# A helical minibinder against a DUF4157 protein

The target is a DUF4157 domain-containing protein from Verrucomicrobiota, possibly just one domain of it.

Target sequence: MSLEALLPILLPKAIAWGEEKAKDVIARGRELLPAELLIARRVGVQYPERIRLLLTKQIPFPEDPQLAEVARRLGLFFTEMNGLTLGYAIIVRQGCLSSRLLSHECRHVYQYEQAGGIANFLKEYLQSVVQFGYYNSPFEQDARAHEIEWIGP

Starting binder, 67 residues: MSREKLREYARYIRNAIEMIDLNLDVLDDPSQGLSEGDLRALLRAVRYYAAKVREYARGFEEELARS

In silico complex, binder last:
């Protein structure tokens, strides 16, 4: 079955997983620090105070076999995944937090805000990845275009 | 010695220094209107990342010493 045919069938499970993980991160994560709030505002986040950041050893991966298989076919959660954003929840691998990564993930928070929440954004995002691939998804292109690399003097 | 691990430690050090620089630049910016609590949080973040640099540098040296 093609990914285009599978996506509508699995989307409710993907949304449920995303909402569950976001809830966990909102409960366990920390607020952004003043410098991090600056970054979030610069990439357009309307309510940066709602963001919760969780540093973890491993980015969570869907345990449902069907979600896991589709995620692998889409190239999501592969070895290069250092950050994951779900609504106002940002998850970052320990050691990987940088201004560049934080700005990228905060731009995804902005995208969730514009879409009106997790369900709406995940629908649009996953459709774009099926259509264009992960790297060429307009949402990933937009996030990369807004990255802020803090080089210092 | 794993070259992949050495590169990873170097990347972690670079990330931590970048976060130090960011927090210091915000501390140094009078236009931010920072509260006393904000200043303490920024200083705490700087100290945290300095400790991480020391931790990652030790990890790098230990990995380099492995034959």
């Amino acid at each position: 079955m093609s990914l285009e045919a599978l996506l509508p069938i699995l989307l409710p499970k993907a949304i449920a997983w995303g909402e569950e993980k976001a809830k966990d991160v909102i409960a366990r994560g920390r607020e952004l620090l003043p410098a991090e709030l600056l970054i979030a505002r610069r990439v357009g986040v309307q309510y940066p105070e709602r963001i919760r950041l969780l540093l973890t050893k491993q980015i969570p991966f869907p345990e449902d076999p069907q979600l896991a298989e589709v995620a692998r076919r889409l190239g999501l959660f592969f070895t290069e995944m250092n950050g994951l954003t779900l609504g106002y929840a940002i998850i970052v691998r320990q050691g990987c937090l940088s201004s560049r990564l934080l700005s990228h993930e905060c731009r995804h928070v902005y995208q969730y805000e514009q879409a009106g929440g997790i369900a709406n954004f995940l629908k649009e995002y996953l459709q774009s990845v099926v259509q264009f691939g992960y790297y060429n998804s307009p949402f990933e292109q937009d996030a990369r275009a807004h990255e802020i690399e803090w080089i210092g003097p | 010695m794993s070259r992949e691990k050495l590169r990873e430690y170097a990347r972690y050090i670079r990330n931590a220094i970048e976060m130090i620089d960011l927090n210091l630049d915000v501390l140094d910016d009078p236009s931010q209107g920072l509260s006393e609590g904000d200043l303490r949080a920024l200083l705490r973040a700087v100290r945290y990342y300095a400790a991480k640099v020391r931790e990652y540098a030790r990890g790098f040296e230990e990995e380099l010493a492995r034959s």

The target's site spans the helix carrying Pro34, Ala35 and Ile39, the stretch from Arg93 to Arg100, and the C-terminal tail around Trp150. The binder's first helix makes most of the contacts, while its second touches target Pro34.

All structures and binding changes here come from computational prediction, not from measurement. Each design is built on, and compared with, the best so far, called the reference.

## The tail and the rim of the site

Asp21Glu is predicted to bind worse than the starting binder. Binder Asp21 only grazes target Trp150 and Gly152, and the longer glutamate finds no lasting partner. So small a loss of contact does not clearly explain the result.

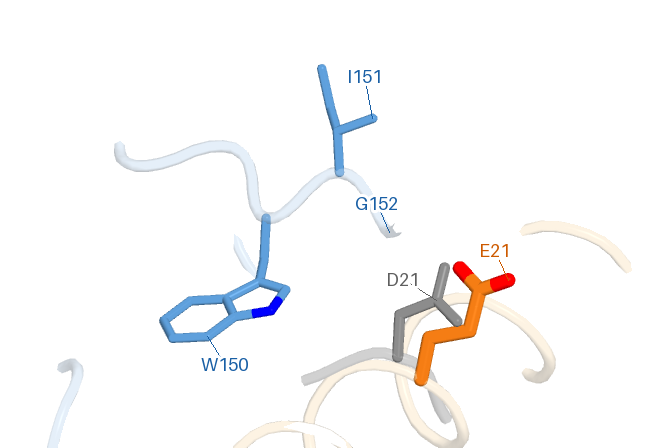
Asp21Glu near target Trp150, Ile151 and Gly152, with the old side chain gray, the new one orange and target residues blue. The close-ups each come from a single predicted structure, whose polar contacts are dashed; some don't hold up in repeat predictions, and the text doesn't count them.

Tyr12His + Gln32Leu + Ala45Phe + Tyr49Trp is predicted to bind far worse, and the complex cannot be modelled reliably. In the reference, binder Tyr12 rests on target Gly95, while the other three positions merely brush the site. Larger rings at 45 and 49 might crowd the rim, but the changes cannot be separated.

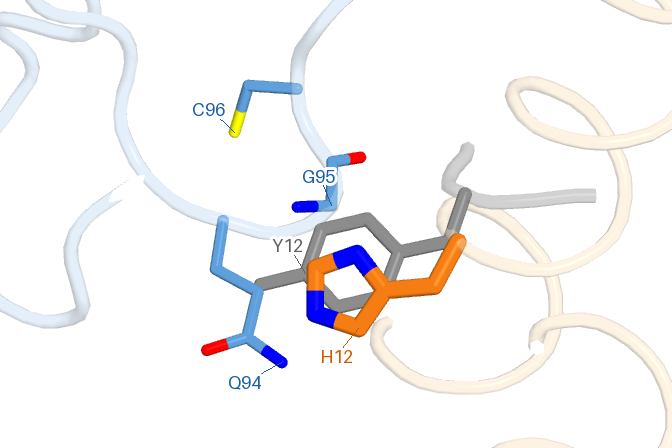
Tyr12His beside target Gln94, Gly95 and Cys96.

With Asn15Gln + Asn23Val + Asp25Glu + Ala41Tyr, predicted binding is again far worse and the binder's position is uncertain. Two changes lengthen hydrogen-bonding side chains: binder Asn15 bonds to the backbone of target Gly95, and binder Asp25 to target Trp150. An extra methylene could misplace either group, though the changes at the lightly touching positions 23 and 41 may also contribute.

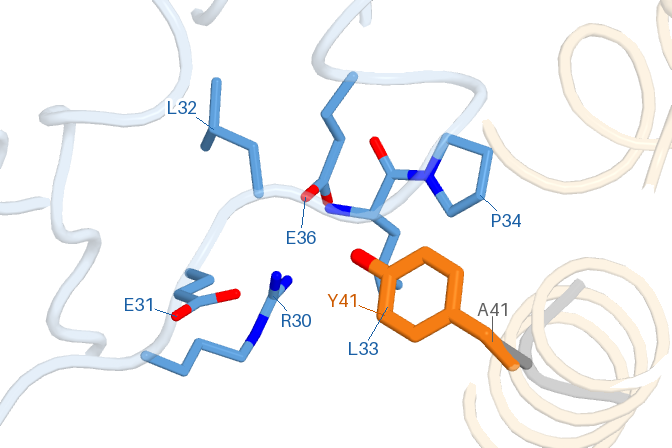
Ala41Tyr, laid onto the reference pose, near target Leu33, Pro34 and Glu36.

Tyr12Phe + Leu22Phe + Ala41Ser + Tyr49Trp also gives far worse predicted binding, with no dependable placement. Binder Leu22 normally nestles among target Ala35, Ile39 and Trp150. A rigid phenyl ring may not fit that hydrophobic patch, although this design does not test it alone.

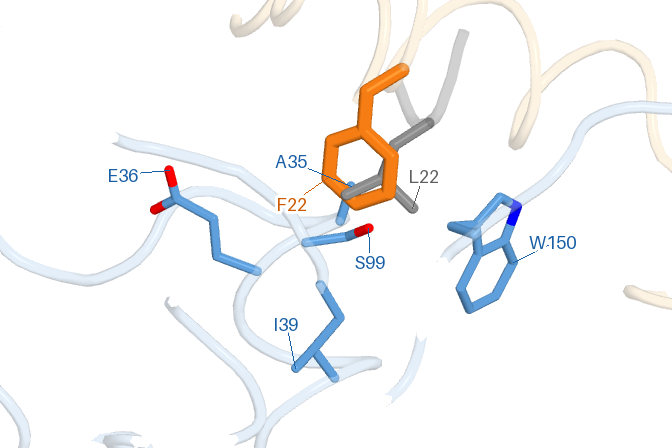
Leu22Phe among target Ala35, Ile39 and Trp150.

## Around Ser99 and Ile151

Glu18Asp is predicted to bind far better and becomes the reference. Binder Glu18 hydrogen-bonds to target Ser99 and the Trp150 backbone, but lies close to the like-charged target Glu149. The aspartate only skims target Ser98, Trp150 and Ile151, so new contacts do not account for the gain. Shortening the side chain may relieve repulsion or crowding.

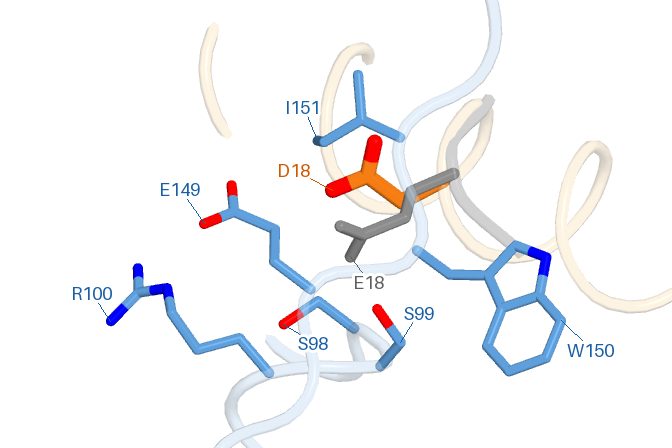
Glu18Asp near target Ser99, Glu149, Trp150 and Ile151.

Asp21Glu, now made alongside Asp18, is predicted to bind better and is kept. The binder side chain moves from target Gly152 onto Ile151, whose hydrocarbon surface can meet the extra methylene. Binder Asp18 also gains contact with target Ile151 and a hydrogen bond to its backbone. The same change was unfavorable beside Glu18, suggesting that the two positions work together to hold the tail.

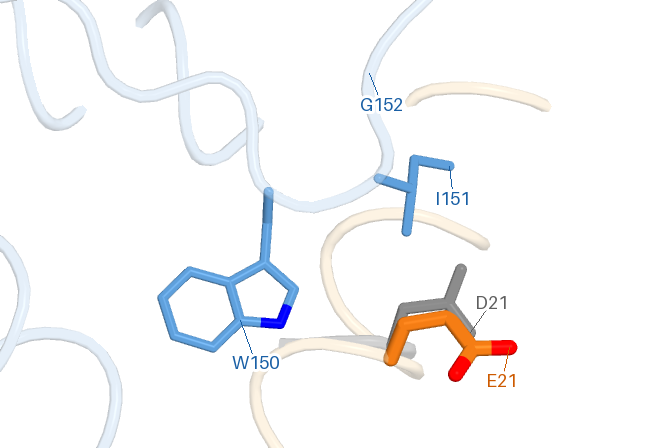
Asp21Glu beside target Trp150, Ile151 and Gly152.

Ile17Leu + Asp25Arg + Val26Ile + Tyr56Asp is expected to bind far worse, and no trustworthy complex emerges. Arginine at binder position 25 removes the carboxylate that accepts a hydrogen bond from target Trp150, a plausible cause. However, binder Val26 also grows where it meets target Ala35, and two marginal contacts change as well.

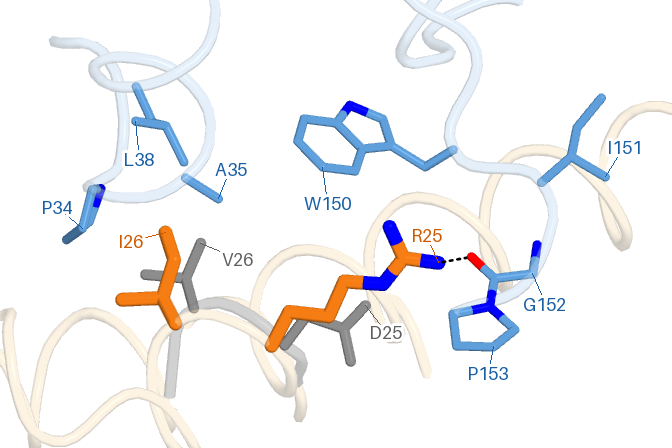
Asp25Arg and Val26Ile near target Ala35, Leu38 and Trp150.

## From Arg93 to the tail

Arg11Lys leaves predicted binding about the same, so the reference stands. Binder Arg11 has no persistent target contact. The lysine keeps the positive charge and lies near target Arg93, an unfavorable pairing that appears to cost little here.

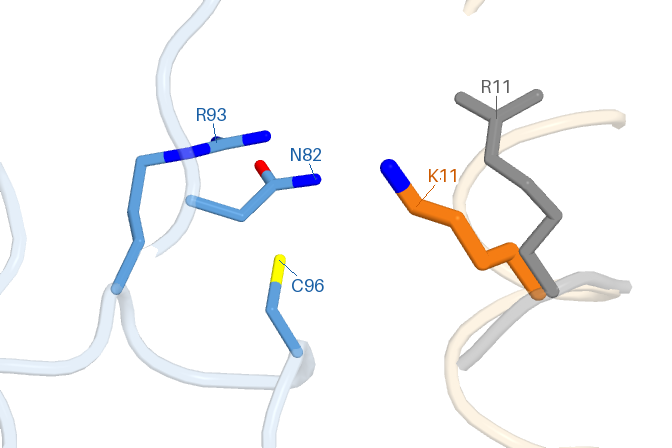
Arg11Lys near target Asn82, Arg93 and Cys96.

For Glu21Trp, the prediction is worse binding. The indole lies against target Gly152 and Pro153 instead of Ile151, and binder Asp18 loses its hydrogen bonds to target Ser99 and the Ile151 backbone. The large ring seems to gain its contacts at the expense of that polar network.

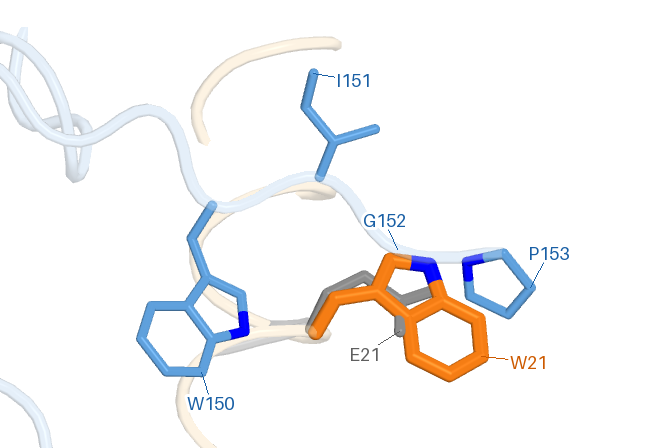
Glu21Trp beside target Ile151, Gly152 and Pro153.

Tyr12Leu + Arg14Lys + Asp25Glu + Ala41Glu is predicted to bind far worse. Binder Leu12 still touches target Gly95 but lacks the hydrogen bond that Tyr12 makes to target Arg93 in this reference. Binder Arg14 forms a salt bridge with target Glu149 and bonds to the Gly152 backbone, and lysine does neither. Binder Glu25 stays against target Trp150 without the hydrogen bond, while position 41 remains on target Pro34. These polar losses probably add up, but their shares are unknown.

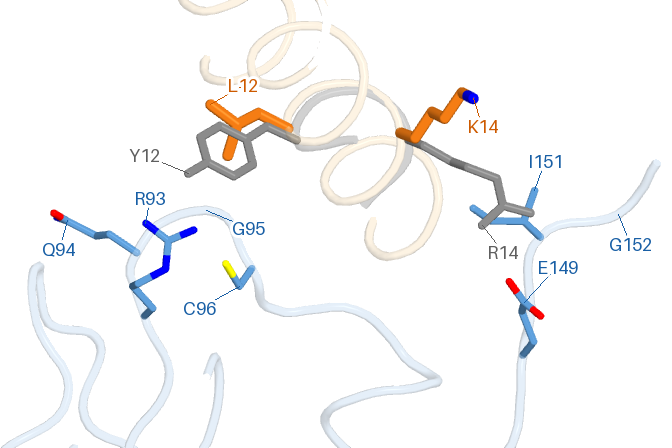
Tyr12Leu and Arg14Lys with target Arg93, Gly95, Glu149 and Gly152.

Arg3Glu + Tyr12Phe + Leu24Ala + Leu39Arg improves predicted binding, and all four changes are carried forward. Only binder position 12 is in steady contact with the target: phenylalanine keeps the ring on target Gly95 and gives up the bond to Arg93, which therefore looks dispensable. Binder Asn15 gains contact with target Cys96. The other three changes could act through the binder's fold or charge, so none of the four can be given the credit.

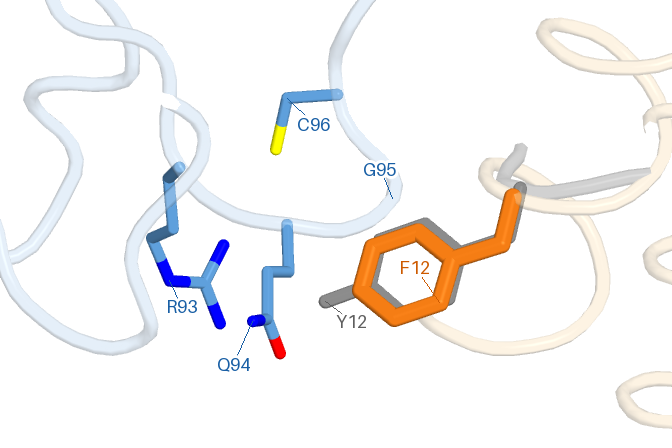
Tyr12Phe beside target Arg93, Gly95 and Cys96.

## The backbone groups of Gly95, Ser99 and Ile151

Asp18Leu makes predicted binding far worse and leaves the binding mode unresolved. In the reference, binder Asp18 hydrogen-bonds to the side chain of target Ser99 and to the backbones of Ser99 and Ile151. Leucine has a similar shape but cannot make these bonds, so filling the space is apparently not enough.

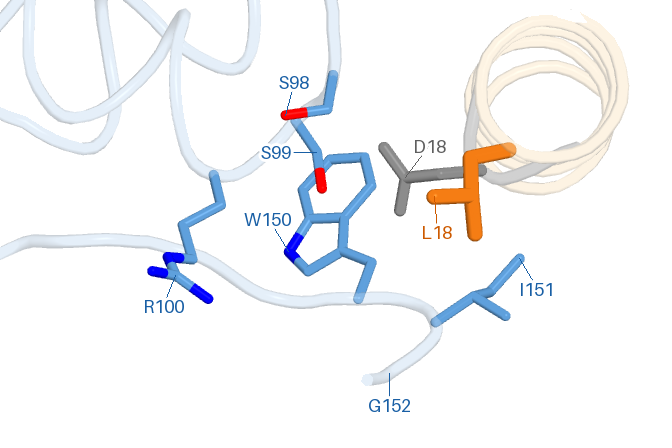
Asp18Leu among target Ser99, Trp150 and Ile151.

Asn15Gln alone is predicted to bind far worse, with no convincing docked arrangement. Binder Asn15 bonds to the backbone of target Gly95 while fitting against Cys96 and Ser98. Glutamine offers the same amide one carbon farther out, which suggests that reach matters here: a backbone partner has little freedom to adjust.

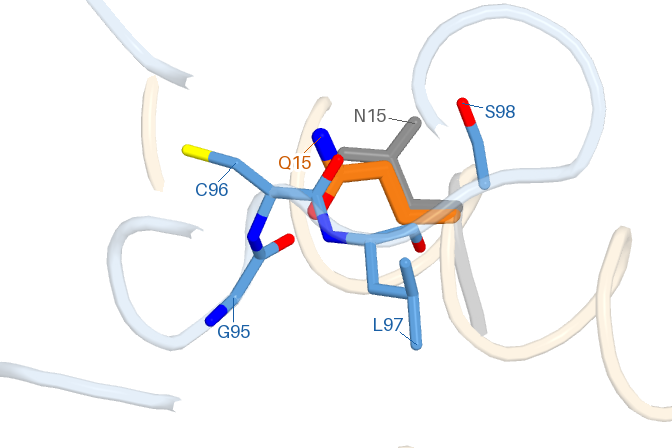
Asn15Gln, laid onto the reference pose, beside target Gly95, Cys96 and Ser98.

Far worse binding is also predicted for Phe12Trp + Glu21Gln + Val26Leu + Gln32Ala. Binder Trp12 still covers target Gly95, and binder Leu26 reaches target Pro34 as well as Ala35, while position 32 loses a faint contact with target Leu38. Binder Gln21 shifts from target Ile151 to Gly152, and binder Asp18 loses its hold on Ile151. As with Glu21Trp, a loosened tail may be responsible, though the change that loosens it is not isolated.

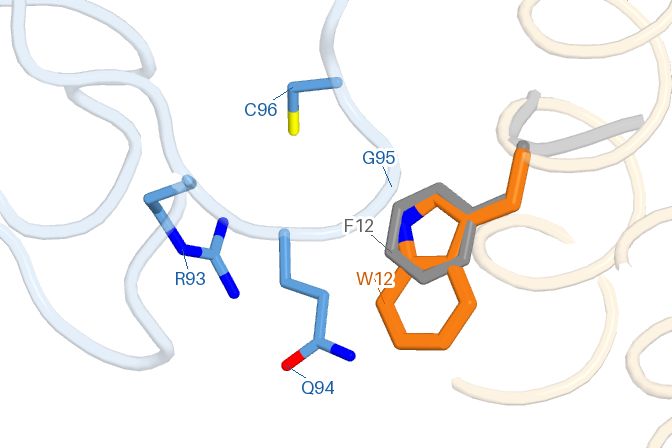
Phe12Trp beside target Arg93, Gly95 and Cys96.

## The hydrophobic patch and its neighbors

Leu22Thr is predicted to bind far worse. The shorter, more polar threonine hardly reaches target Ala35, Ile39 and Trp150, all of which the leucine meets closely. Binder Asp18 and Glu21 also let go of target Ile151. Filling this patch thus appears to support the neighboring contacts with the tail.

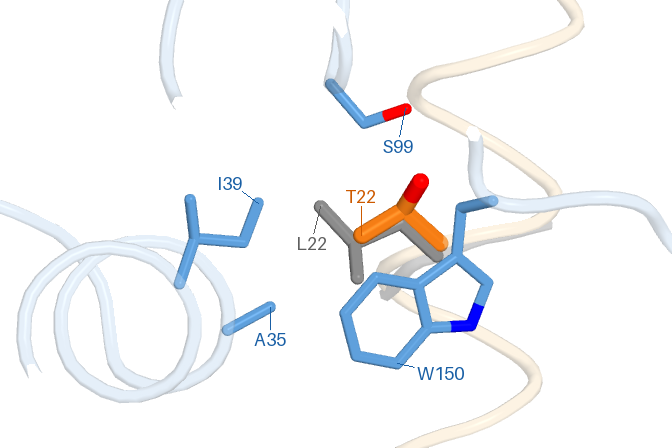
Leu22Thr among target Ala35, Ile39, Ser99 and Trp150.

Phe12Tyr + Ile17Leu + Leu22Gln + Tyr49Arg fares far worse in predicted binding, and its orientation on the target is unclear. Binder positions 17 and 49 make only glancing contacts in the reference, and tyrosine at 12 was tolerated earlier. A polar amide at 22, facing target Ala35, Ile39 and Trp150, is the likeliest cause, although it is not tested alone.

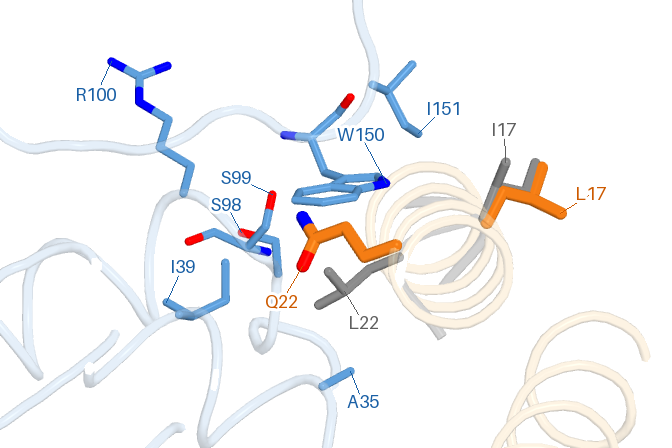
Leu22Gln and Ile17Leu, laid onto the reference pose, near target Ala35, Ile39, Trp150 and Ile151.

Glu8Tyr + Phe12Asn + Met19Asn + Tyr49Met is expected to bind far worse and yields no credible complex. It removes the salt bridge from binder Glu8 to target Arg93 and the ring over target Gly95. It also puts a short polar group where binder Met19 lies against target Leu97 and Ser98. Any of these losses could matter.

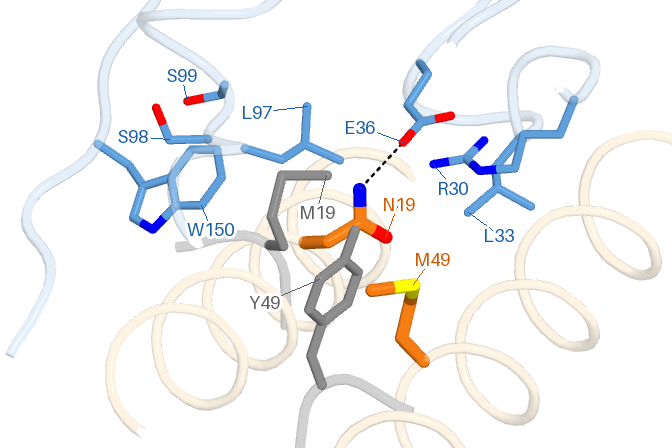
Met19Asn and Tyr49Met near target Glu36, Leu97 and Ser98.

## Between Ser99 and the tail

With Asp18Arg, predicted binding is far worse and the binder cannot be placed with confidence. Arginine is long and donates hydrogen bonds, whereas the compact aspartate accepts them from target Ser99 and Ile151. Together with the glutamate and leucine results, this suggests that the position needs both a short side chain and an acceptor.

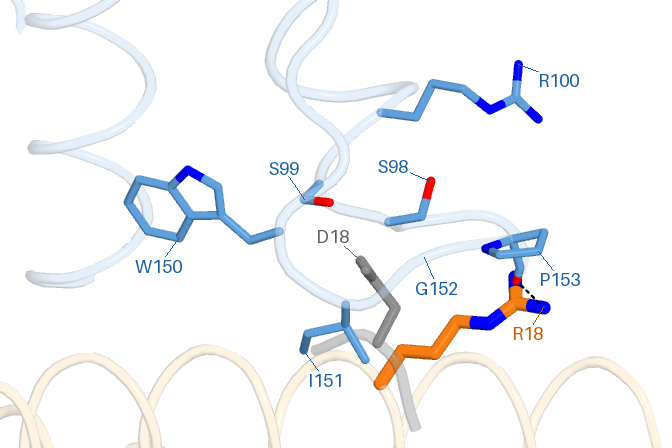
Asp18Arg near target Ser99, Arg100, Trp150 and Ile151.

## The resulting complex

The best design carries Arg3Glu + Tyr12Phe + Glu18Asp + Asp21Glu + Leu24Ala + Leu39Arg. It is predicted to bind far better than the starting binder, and its interface is modelled with confidence.

Final sequence: MSEEKLREYARFIRNAIDMIELNADVLDDPSQGLSEGDRRALLRAVRYYAAKVREYARGFEEELARS

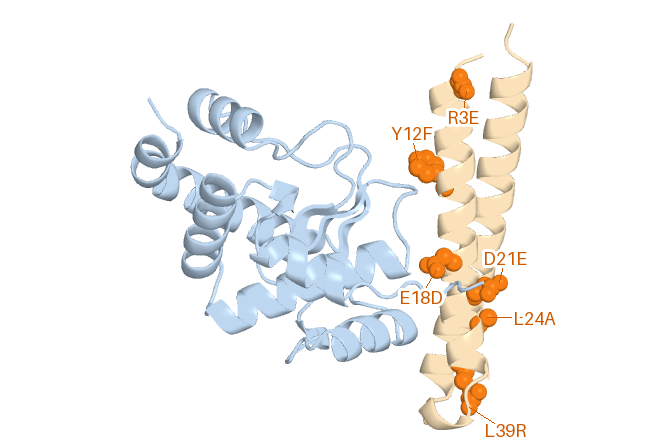
The whole final complex, with the target pale blue, the binder pale orange and side chains that differ from the start as orange spheres.

## What the target wants from a binder

The predictions favor a helix with short polar side chains beside a well-fitted hydrophobic contact. Three binder positions have the clearest support. Asp18 links target Ser99 to the Ile151 backbone, Asn15 reaches the backbone of target Gly95, and Leu22 fills the patch formed by target Ala35, Ile39 and Trp150. Glutamate at binder position 21 is favored over aspartate once Asp18 is present.

Other features are worth keeping but were never changed alone. These are the binder's Phe12 ring on target Gly95, Met19 against target Leu97, Asp25 bonded to target Trp150, Val26 on target Ala35, Glu8 paired with target Arg93, and Arg14. Binder Asp38, Ala41 and Leu42 complete the interface around target Pro34.

The predictions argue against lengthening binder residues 15 or 18, making 18 hydrophobic or positive, placing tryptophan at 21, or making 22 small and polar. They also disfavor added contacts that come at the cost of Asp18's hydrogen bonds to the target.